# Antibody mutations at an acidic surface of a Corynebacterium transporter

The antibody Fv covered a helix rich in acidic residues, the loop and strand that follow it, and the end of a second helix on a Corynebacterium transporter sequence, possibly a single domain of that protein.

Target: MTKTYRISGPKDDVAVDSLKDELSLVDGTHEVDVDLEAGHLTVVGFTFADEDIVQAAKNAGYVIEI

Starting design: VH: QVQLQQSGAELARPGASVKLSCKASGYTFTRFAIQWLKQRPGQGLEWIGAISLNSGRTKFTQKFKDKATLTADKSSTTAYMQLSSLASEDSAVYYCARFRWQLRGIDYWGQGTTLTVSS VL: QAVVTQESALTTSPGETVTLTCRSSTGAITTSDYANWVQEKPDHLFTGLIGGTSIRLPGVPARFSGSLIGDKAALIITGAQTEDEAIYFCALDANPRWVFGGGTKLTVL

Modelled complex:
Amino acid sequence: MTKTYRISGPKDDVAVDSLKDELSLVDGTHEVDVDLEAGHLTVVGFTFADEDIVQAAKNAGYVIEI
Amino acid sequence: QVQLQQSGAELARPGASVKLSCKASGYTFTRFAIQWLKQRPGQGLEWIGAISLNSGRTKFTQKFKDKATLTADKSSTTAYMQLSSLASEDSAVYYCARFRWQLRGIDYWGQGTTLTVSS
Amino acid sequence: QAVVTQESALTTSPGETVTLTCRSSTGAITTSDYANWVQEKPDHLFTGLIGGTSIRLPGVPARFSGSLIGDKAALIITGAQTEDEAIYFCALDANPRWVFGGGTKLTVL
């Protein structure tokens, strides 16, 4: 399963690492790619829920736009 | 210096619970998840799960989902693992460790906490 | 579920190059498995050596390197030293996360 989200938030390396760390803890996630210049988040995994991705991003100070 | 300082050895009876701690120090942010691992002779290392010190979000191997509870205290930069309904197979050395996303690497490990479950 | 297999023991001498390997039961190891290598010395002293297949972690001596060789992940110790006598674990980033091998005991005579 691969999903792409629109995302905005801090661009510094510390913040991006925190985002990736939170997303990696969502059940079913395996790979996370963040391109903040393009405003894209790509998540690869087995099965994961959009609401869990949104909450994990929020925990790291990011906004997922639907 | 990055350090993961774990709590001391535990002796417990079957059916009891125990709470292990892992204090992180020597880095300026609580941005890394703390990993928990179990080591038994003949079974090697098993990944139990991880917790974010920032949000408290957790992830577990299915085997440990009902055995372990992970918590964290952000202000003291301490992670905790509670093991419930202890049995002889829970006797092991338990480690906490740090994962670094940019290196995709598990770099620093605690010294381990030995748990002995005996009747 | 993946099973990660390593040599149980290897013997080398100071100054020699030794290669430790890691196999997955699910197929060839690729860079998407993000193989890690971890060293265990006496008294449960664990140290991360390699992350993401080939990235030497900070503070790790240059004699340690990681790569893929055929279908396996490899830890290569170029010019082994007596203090390298230890147990070495391979870990793969699999479902749900880290799966560890049984460890290789390296003896340096």

All complex structures were predicted, and effects on binding were computed from them rather than measured. Heavy- and light-chain residues carry the prefixes H: and L:, target residues have none, and numbering is sequential along each chain. Each mutant was made from, and compared with, the best design so far, called the parent.

## 1. H:S52N and L:D93N

This pair was expected to reduce affinity greatly. In the parent, H:S52 in CDR-H2 hydrogen-bonded to E22, while L:D93 in CDR-L3 only grazed H30. The mutant could not be placed reliably on the target, so its contacts offered no explanation.

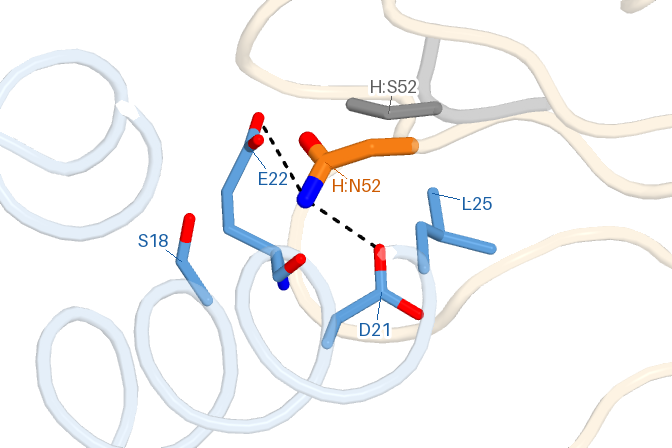
H:S52N is shown near S18, D21, E22 and L25, with the old side chain gray, the new one orange and target residues blue. These views use one predicted model apiece and draw its polar contacts as dashes; the discussion ignores those that don't recur across predictions.

## 2. H:R57Q and L:S32A

These mutations were expected to enhance affinity and were carried forward. In CDR-H2, H:Q57 kept the arginine's contact with L25 but not V26, and in CDR-L1, L:A32 lost a backbone hydrogen bond to H30. Elsewhere, H:W101 exchanged contact with V32 for a hydrogen bond to D21, and H:Q102 reached D13. These indirect gains may have outweighed the losses.

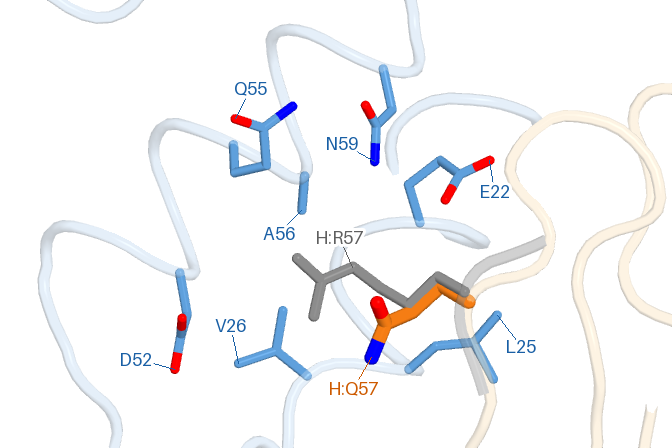
H:R57Q is shown with target residues including E22, L25 and V26.

## 3. H:Q102R and L:D33N

Reduced affinity was predicted for this mutant. In CDR-H3, H:R102 replaced the glutamine's hydrogen bond to D13 with salt bridges to D13 and D17, while neither L:D33 nor L:N33 engaged the target steadily. The contacts did not explain the decline.

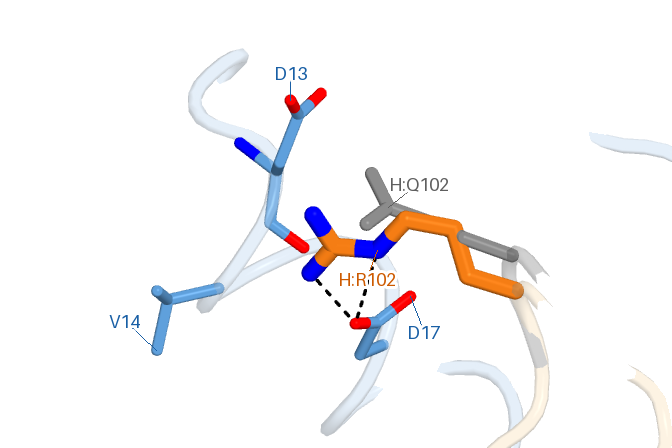
H:Q102R is shown beside D13, V14 and D17.

## 4. H:A33L and H:W101R

Together, these mutations were expected to enhance affinity greatly, and the mutant became the parent. In CDR-H1, H:L33 lost the alanine's backbone hydrogen bond to D21 but lay against both D21 and L25. In CDR-H3, the tryptophan had contacted K20, D21 and S24; H:R101 ran along D17, K20 and D21, forming a salt bridge to D21 and a hydrogen bond to S24. Charge pairing and added nonpolar contact probably suited the helix, although their contributions could not be separated.

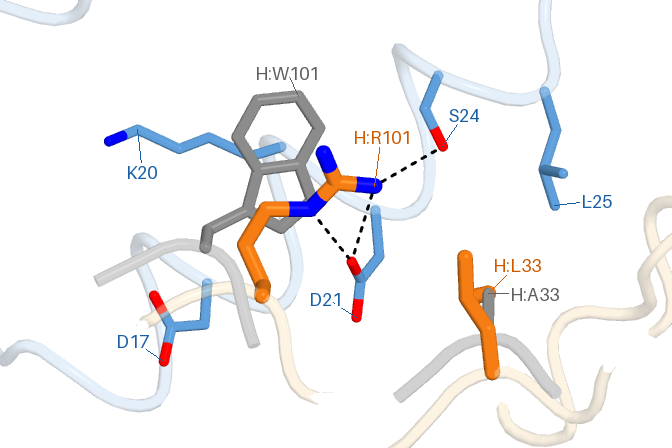
H:W101R and H:A33L are shown with D17, K20, D21, S24 and L25.

## 5. H:R101Y and H:Q102S

This combination was expected to reduce affinity. H:Y101 spread across K20, D21, S24 and V32 and made hydrogen bonds involving backbone atoms, but the D21 salt bridge was gone. H:S102, like the glutamine, only brushed D17. Aromatic contact apparently did not make up for the lost charge.

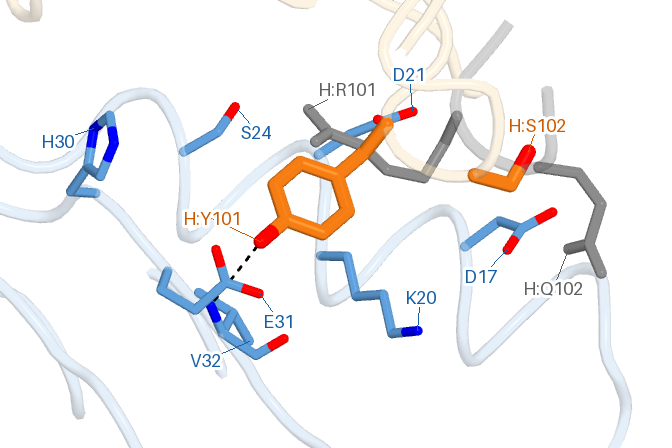
H:R101Y and H:Q102S appear with target residues including D17, D21, S24 and V32.

## 6. H:S52A and L:Y34F

A large reduction in affinity was predicted. Each mutation removed a hydroxyl that had bonded to a glutamate, H:S52 to E22 and L:Y34 in CDR-L1 to E31, leaving only marginal contact. H:K59 also traded its bond to the S24 backbone for a D27 salt bridge. One or both hydroxyls probably mattered as partners for the carboxylates.

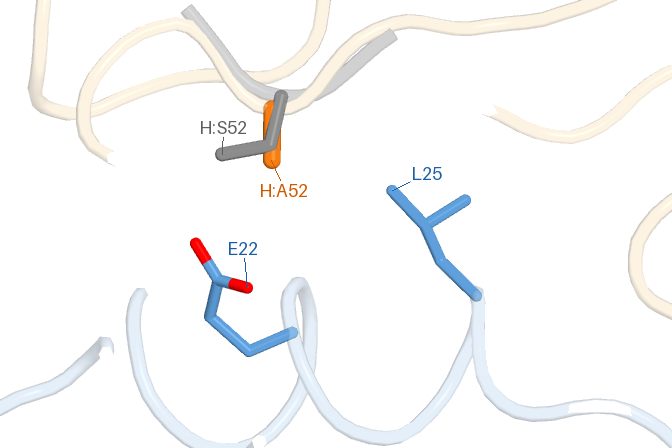
H:S52A is shown beside E22 and L25.

## 7. H:S55T and H:K59W

These CDR-H2 mutations were expected to reduce affinity sharply. H:S55 had bonded to E22 and rested on N59, while H:K59 had bonded to the S24 backbone and rested on L25. No dependable binding mode emerged, possibly because the bulkier residues fitted poorly.

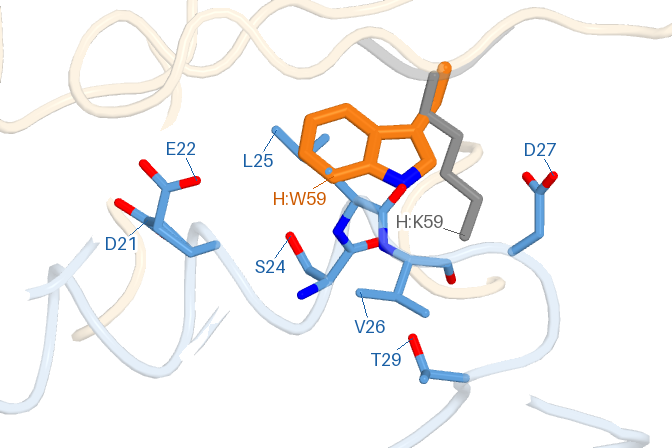
H:K59W is overlaid on the parent's pose near S24, L25, D27 and T29.

## 8. H:Q102S and L:P96N

Enhanced affinity was predicted, and both mutations were retained. H:S102 remained marginal at D17. In CDR-L3, where proline had made no stable contact, L:N96 met S24 and hydrogen-bonded to the backbone and side chain of T29. The amide's ability to donate and accept hydrogen bonds offered a plausible explanation, though L:P96N was not tested alone.

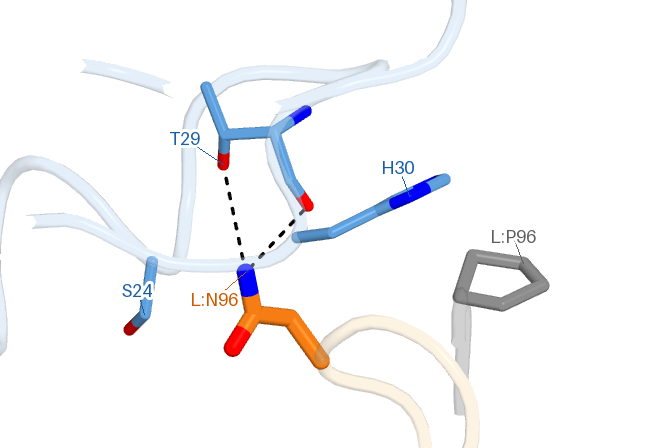
L:P96N is shown near S24, T29 and H30, with the old binder overlaid on the new pose.

## 9. H:L33F and H:S52K

Affinity was expected to fall steeply with this pair. The parent residues had contacted D21 and L25 (H:L33) and E22 (H:S52). The mutant had no reliable placement, so crowding of the helix by larger side chains remained a conjecture.

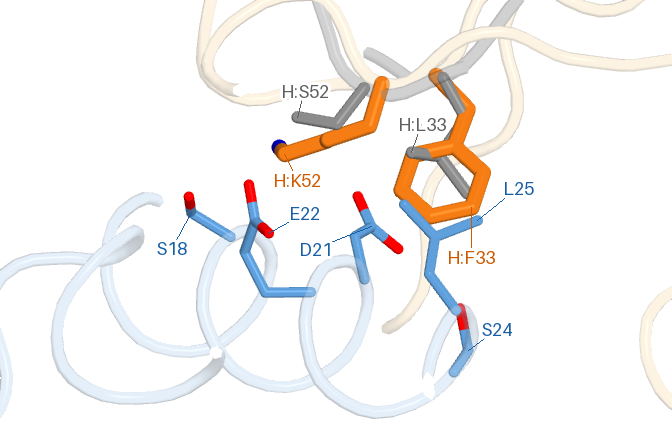
H:L33F and H:S52K are shown with S18, D21, E22, S24 and L25.

## 10. H:T58S and H:R101W

This mutant was predicted to have greatly reduced affinity. H:S58 in CDR-H2, like the threonine, scarcely reached L25. The restored H:W101 lay on K20 and S24 without the arginine's D21 salt bridge or S24 hydrogen bond, and L:N95 lost its packing against H30. Loss of the arginine seemed the likelier cause.

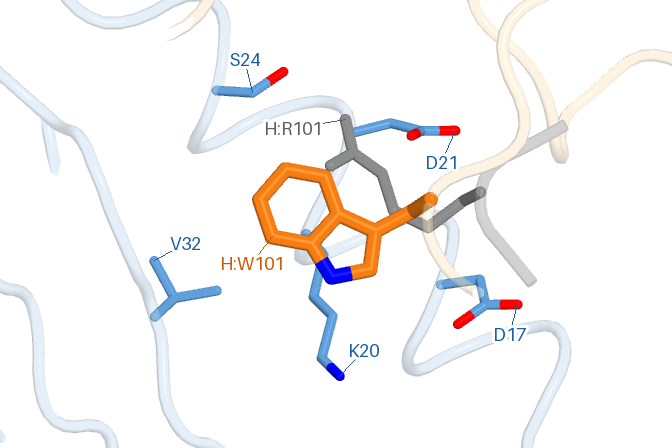
H:R101W is shown with D17, K20, D21, S24 and V32.

## 11. L:A32P and L:R97E

Predicted affinity was essentially unchanged, and the parent was kept. L:A32 and L:R97 had only skimmed E31 and D27, respectively, and neither replacement made a lasting contact. Both positions appeared peripheral, although H:K59 lost its bond to the S24 backbone.

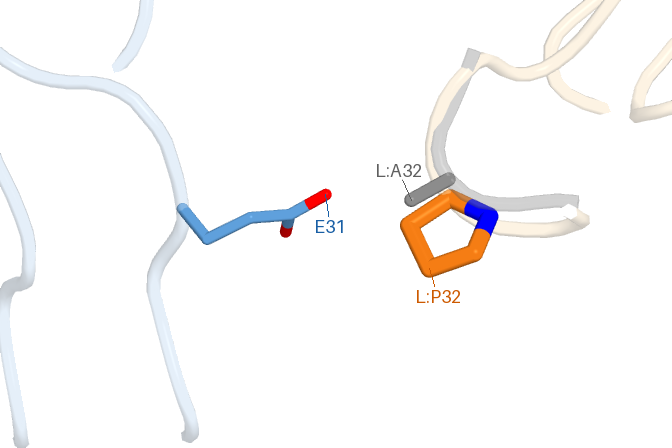
L:A32P is shown beside E31.

## 12. H:F99R and H:R101G

These CDR-H3 mutations were expected to reduce affinity substantially. H:R99, replacing a phenylalanine that had hardly met D21, took over the D21 salt bridge and S24 hydrogen bond. However, H:G101 gave up the packing along D17, K20 and D21, and H:N54 lost a bond to E22. Supplying the charge from another position was apparently insufficient.

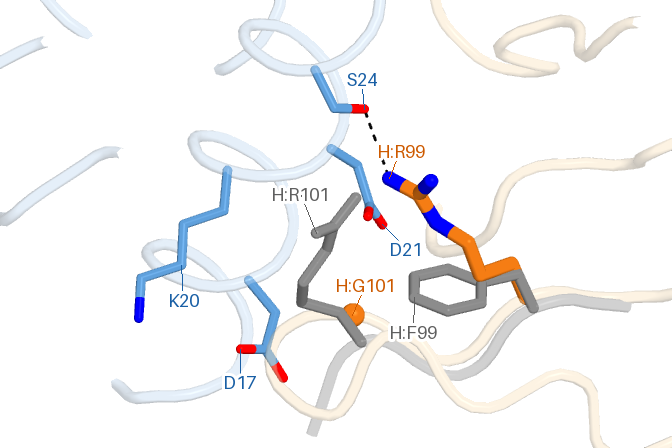
H:R101G and H:F99R appear with D17, K20, D21 and S24.

## 13. H:Q57R and H:R101Y

The prediction was a large loss of affinity. H:R57 lay more closely on L25 than the glutamine had, and H:Y101 again reached V32 while forfeiting the D21 salt bridge. Hydrogen bonds from H:N54 to E22 and L:N95 to H30 also disappeared. The added packing apparently could not offset these polar losses.

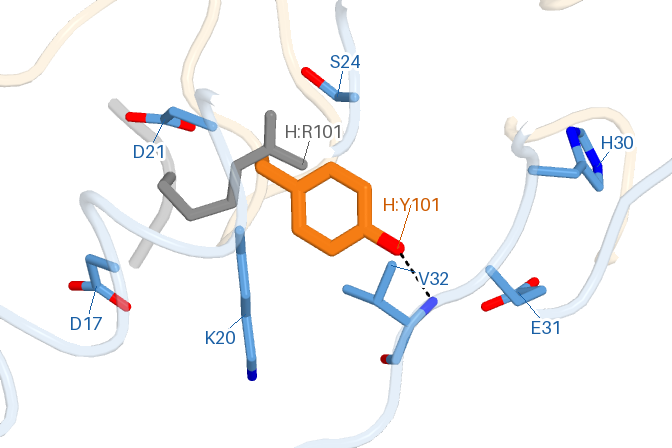
H:R101Y is shown with target residues including K20, D21, S24 and V32.

## 14. H:Q57L and H:K59Y

This pair was expected to reduce affinity severely. H:Q57 had been marginal at E22 and L25, whereas H:K59 had engaged S24 and L25. As with the H:K59W mutant, the modelled complex was too uncertain to interpret, hinting that an aromatic ring was poorly tolerated there.

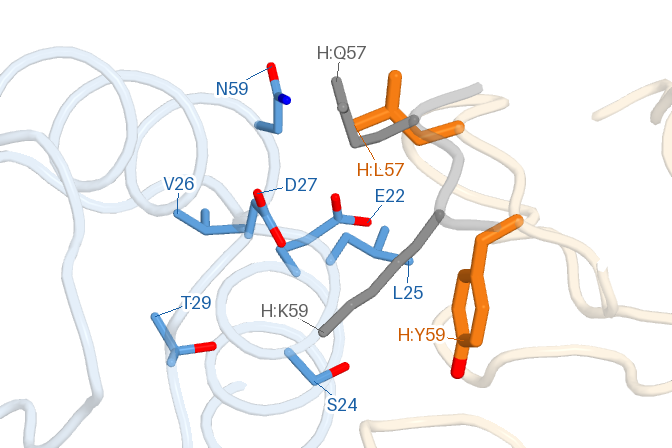
H:K59Y and H:Q57L appear with target residues including E22, S24, L25 and D27.

## 15. H:R101G and L:N96D

Much lower affinity was expected of this mutant. H:G101 offered only a backbone hydrogen bond to D21 in place of the arginine's interactions, and L:D96 lost the contacts with S24 and T29. E31 also lost its salt bridge to H:R104 and its bond to L:Y34. Removing a positive charge while adding a negative one probably suited this acidic surface poorly.

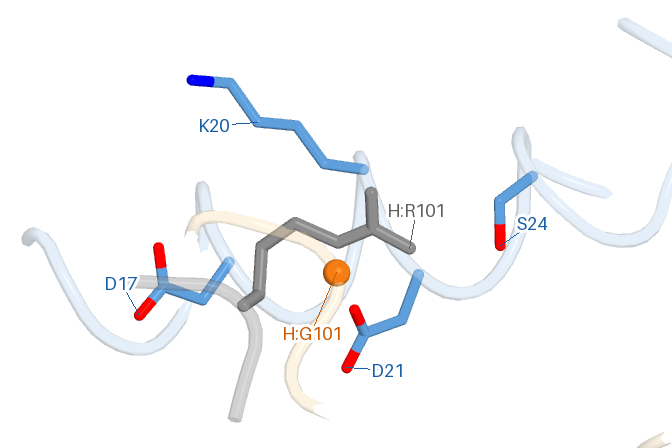
H:R101G is shown with D17, K20, D21 and S24.

## 16. H:S55Y and H:K59S

These mutations were predicted to reduce affinity greatly. H:Y55 still rested on N59 and H:S59 on L25, but the respective hydrogen bonds to E22 and the S24 backbone were lost, as was that from H:N54 to E22. Packing alone seemed inadequate for CDR-H2.

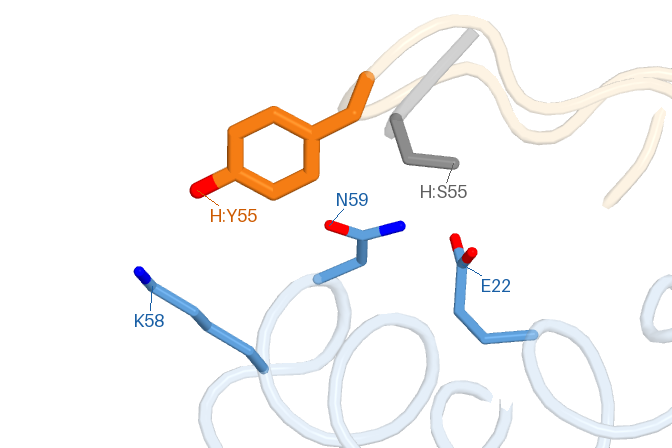
H:S55Y is shown beside E22, K58 and N59 of the target.

## 17. H:F32G and H:S52Y

A steep drop in affinity was expected. H:G32 in CDR-H1 gained a backbone bond to D21 where phenylalanine had made no stable contact, and H:Y52 lay across D21, E22 and L25 instead of bonding to E22. The antibody shifted, gaining contacts with V14 and S18 but losing the hydrogen bonds of H:N54 and H:S55. The larger ring may have displaced CDR-H2.

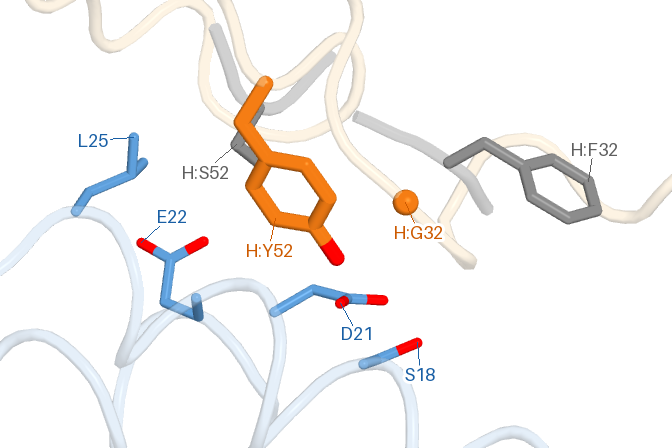
H:S52Y and H:F32G are shown with S18, D21, E22 and L25.

## Final design and preferences of the target

Mutant 8 was the best overall, with a confidently modelled interface and much higher predicted affinity than the start. It carried H:A33L, H:R57Q, H:W101R, H:Q102S, L:S32A and L:P96N.

Final design: VH: QVQLQQSGAELARPGASVKLSCKASGYTFTRFLIQWLKQRPGQGLEWIGAISLNSGQTKFTQKFKDKATLTADKSSTTAYMQLSSLASEDSAVYYCARFRRSLRGIDYWGQGTTLTVSS VL: QAVVTQESALTTSPGETVTLTCRSSTGAITTADYANWVQEKPDHLFTGLIGGTSIRLPGVPARFSGSLIGDKAALIITGAQTEDEAIYFCALDANNRWVFGGGTKLTVL

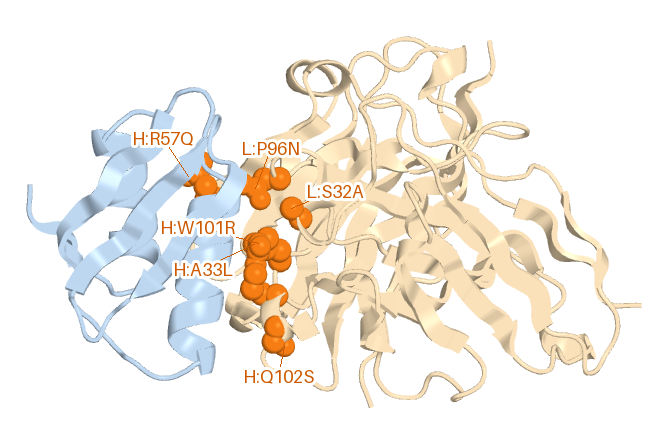
The final complex is shown with the target pale blue, the binder pale orange and side chains that differ from the start as orange spheres.

Because mutations came in pairs, preferences at single positions remained inferences. Along the acidic helix, the predictions favored arginine at H:101, which combined packing with a D21 salt bridge, and an aliphatic leucine at H:33 against L25. Around E22 they favored the small hydrogen-bond donors H:S52, H:N54 and H:S55, with the long, flexible H:K59 nearby on L25. On the loop and strand, the favored design placed the neutral amides L:N96 and L:N95 at T29 and H30, and met E31 with the hydroxyl of L:Y34 and the charge of H:R104.

The predictions disfavored aromatic residues or glycine at H:101, enlarging the serines around E22, replacing H:K59, removing the glutamate-facing hydroxyls together, and aspartate at L:96. Positive charge was not a general remedy, since mutants with new salt bridges from H:99 or H:102 still lost predicted affinity. The favored binder paired a well-placed arginine with compact polar side chains that preserved the surrounding hydrogen bonds.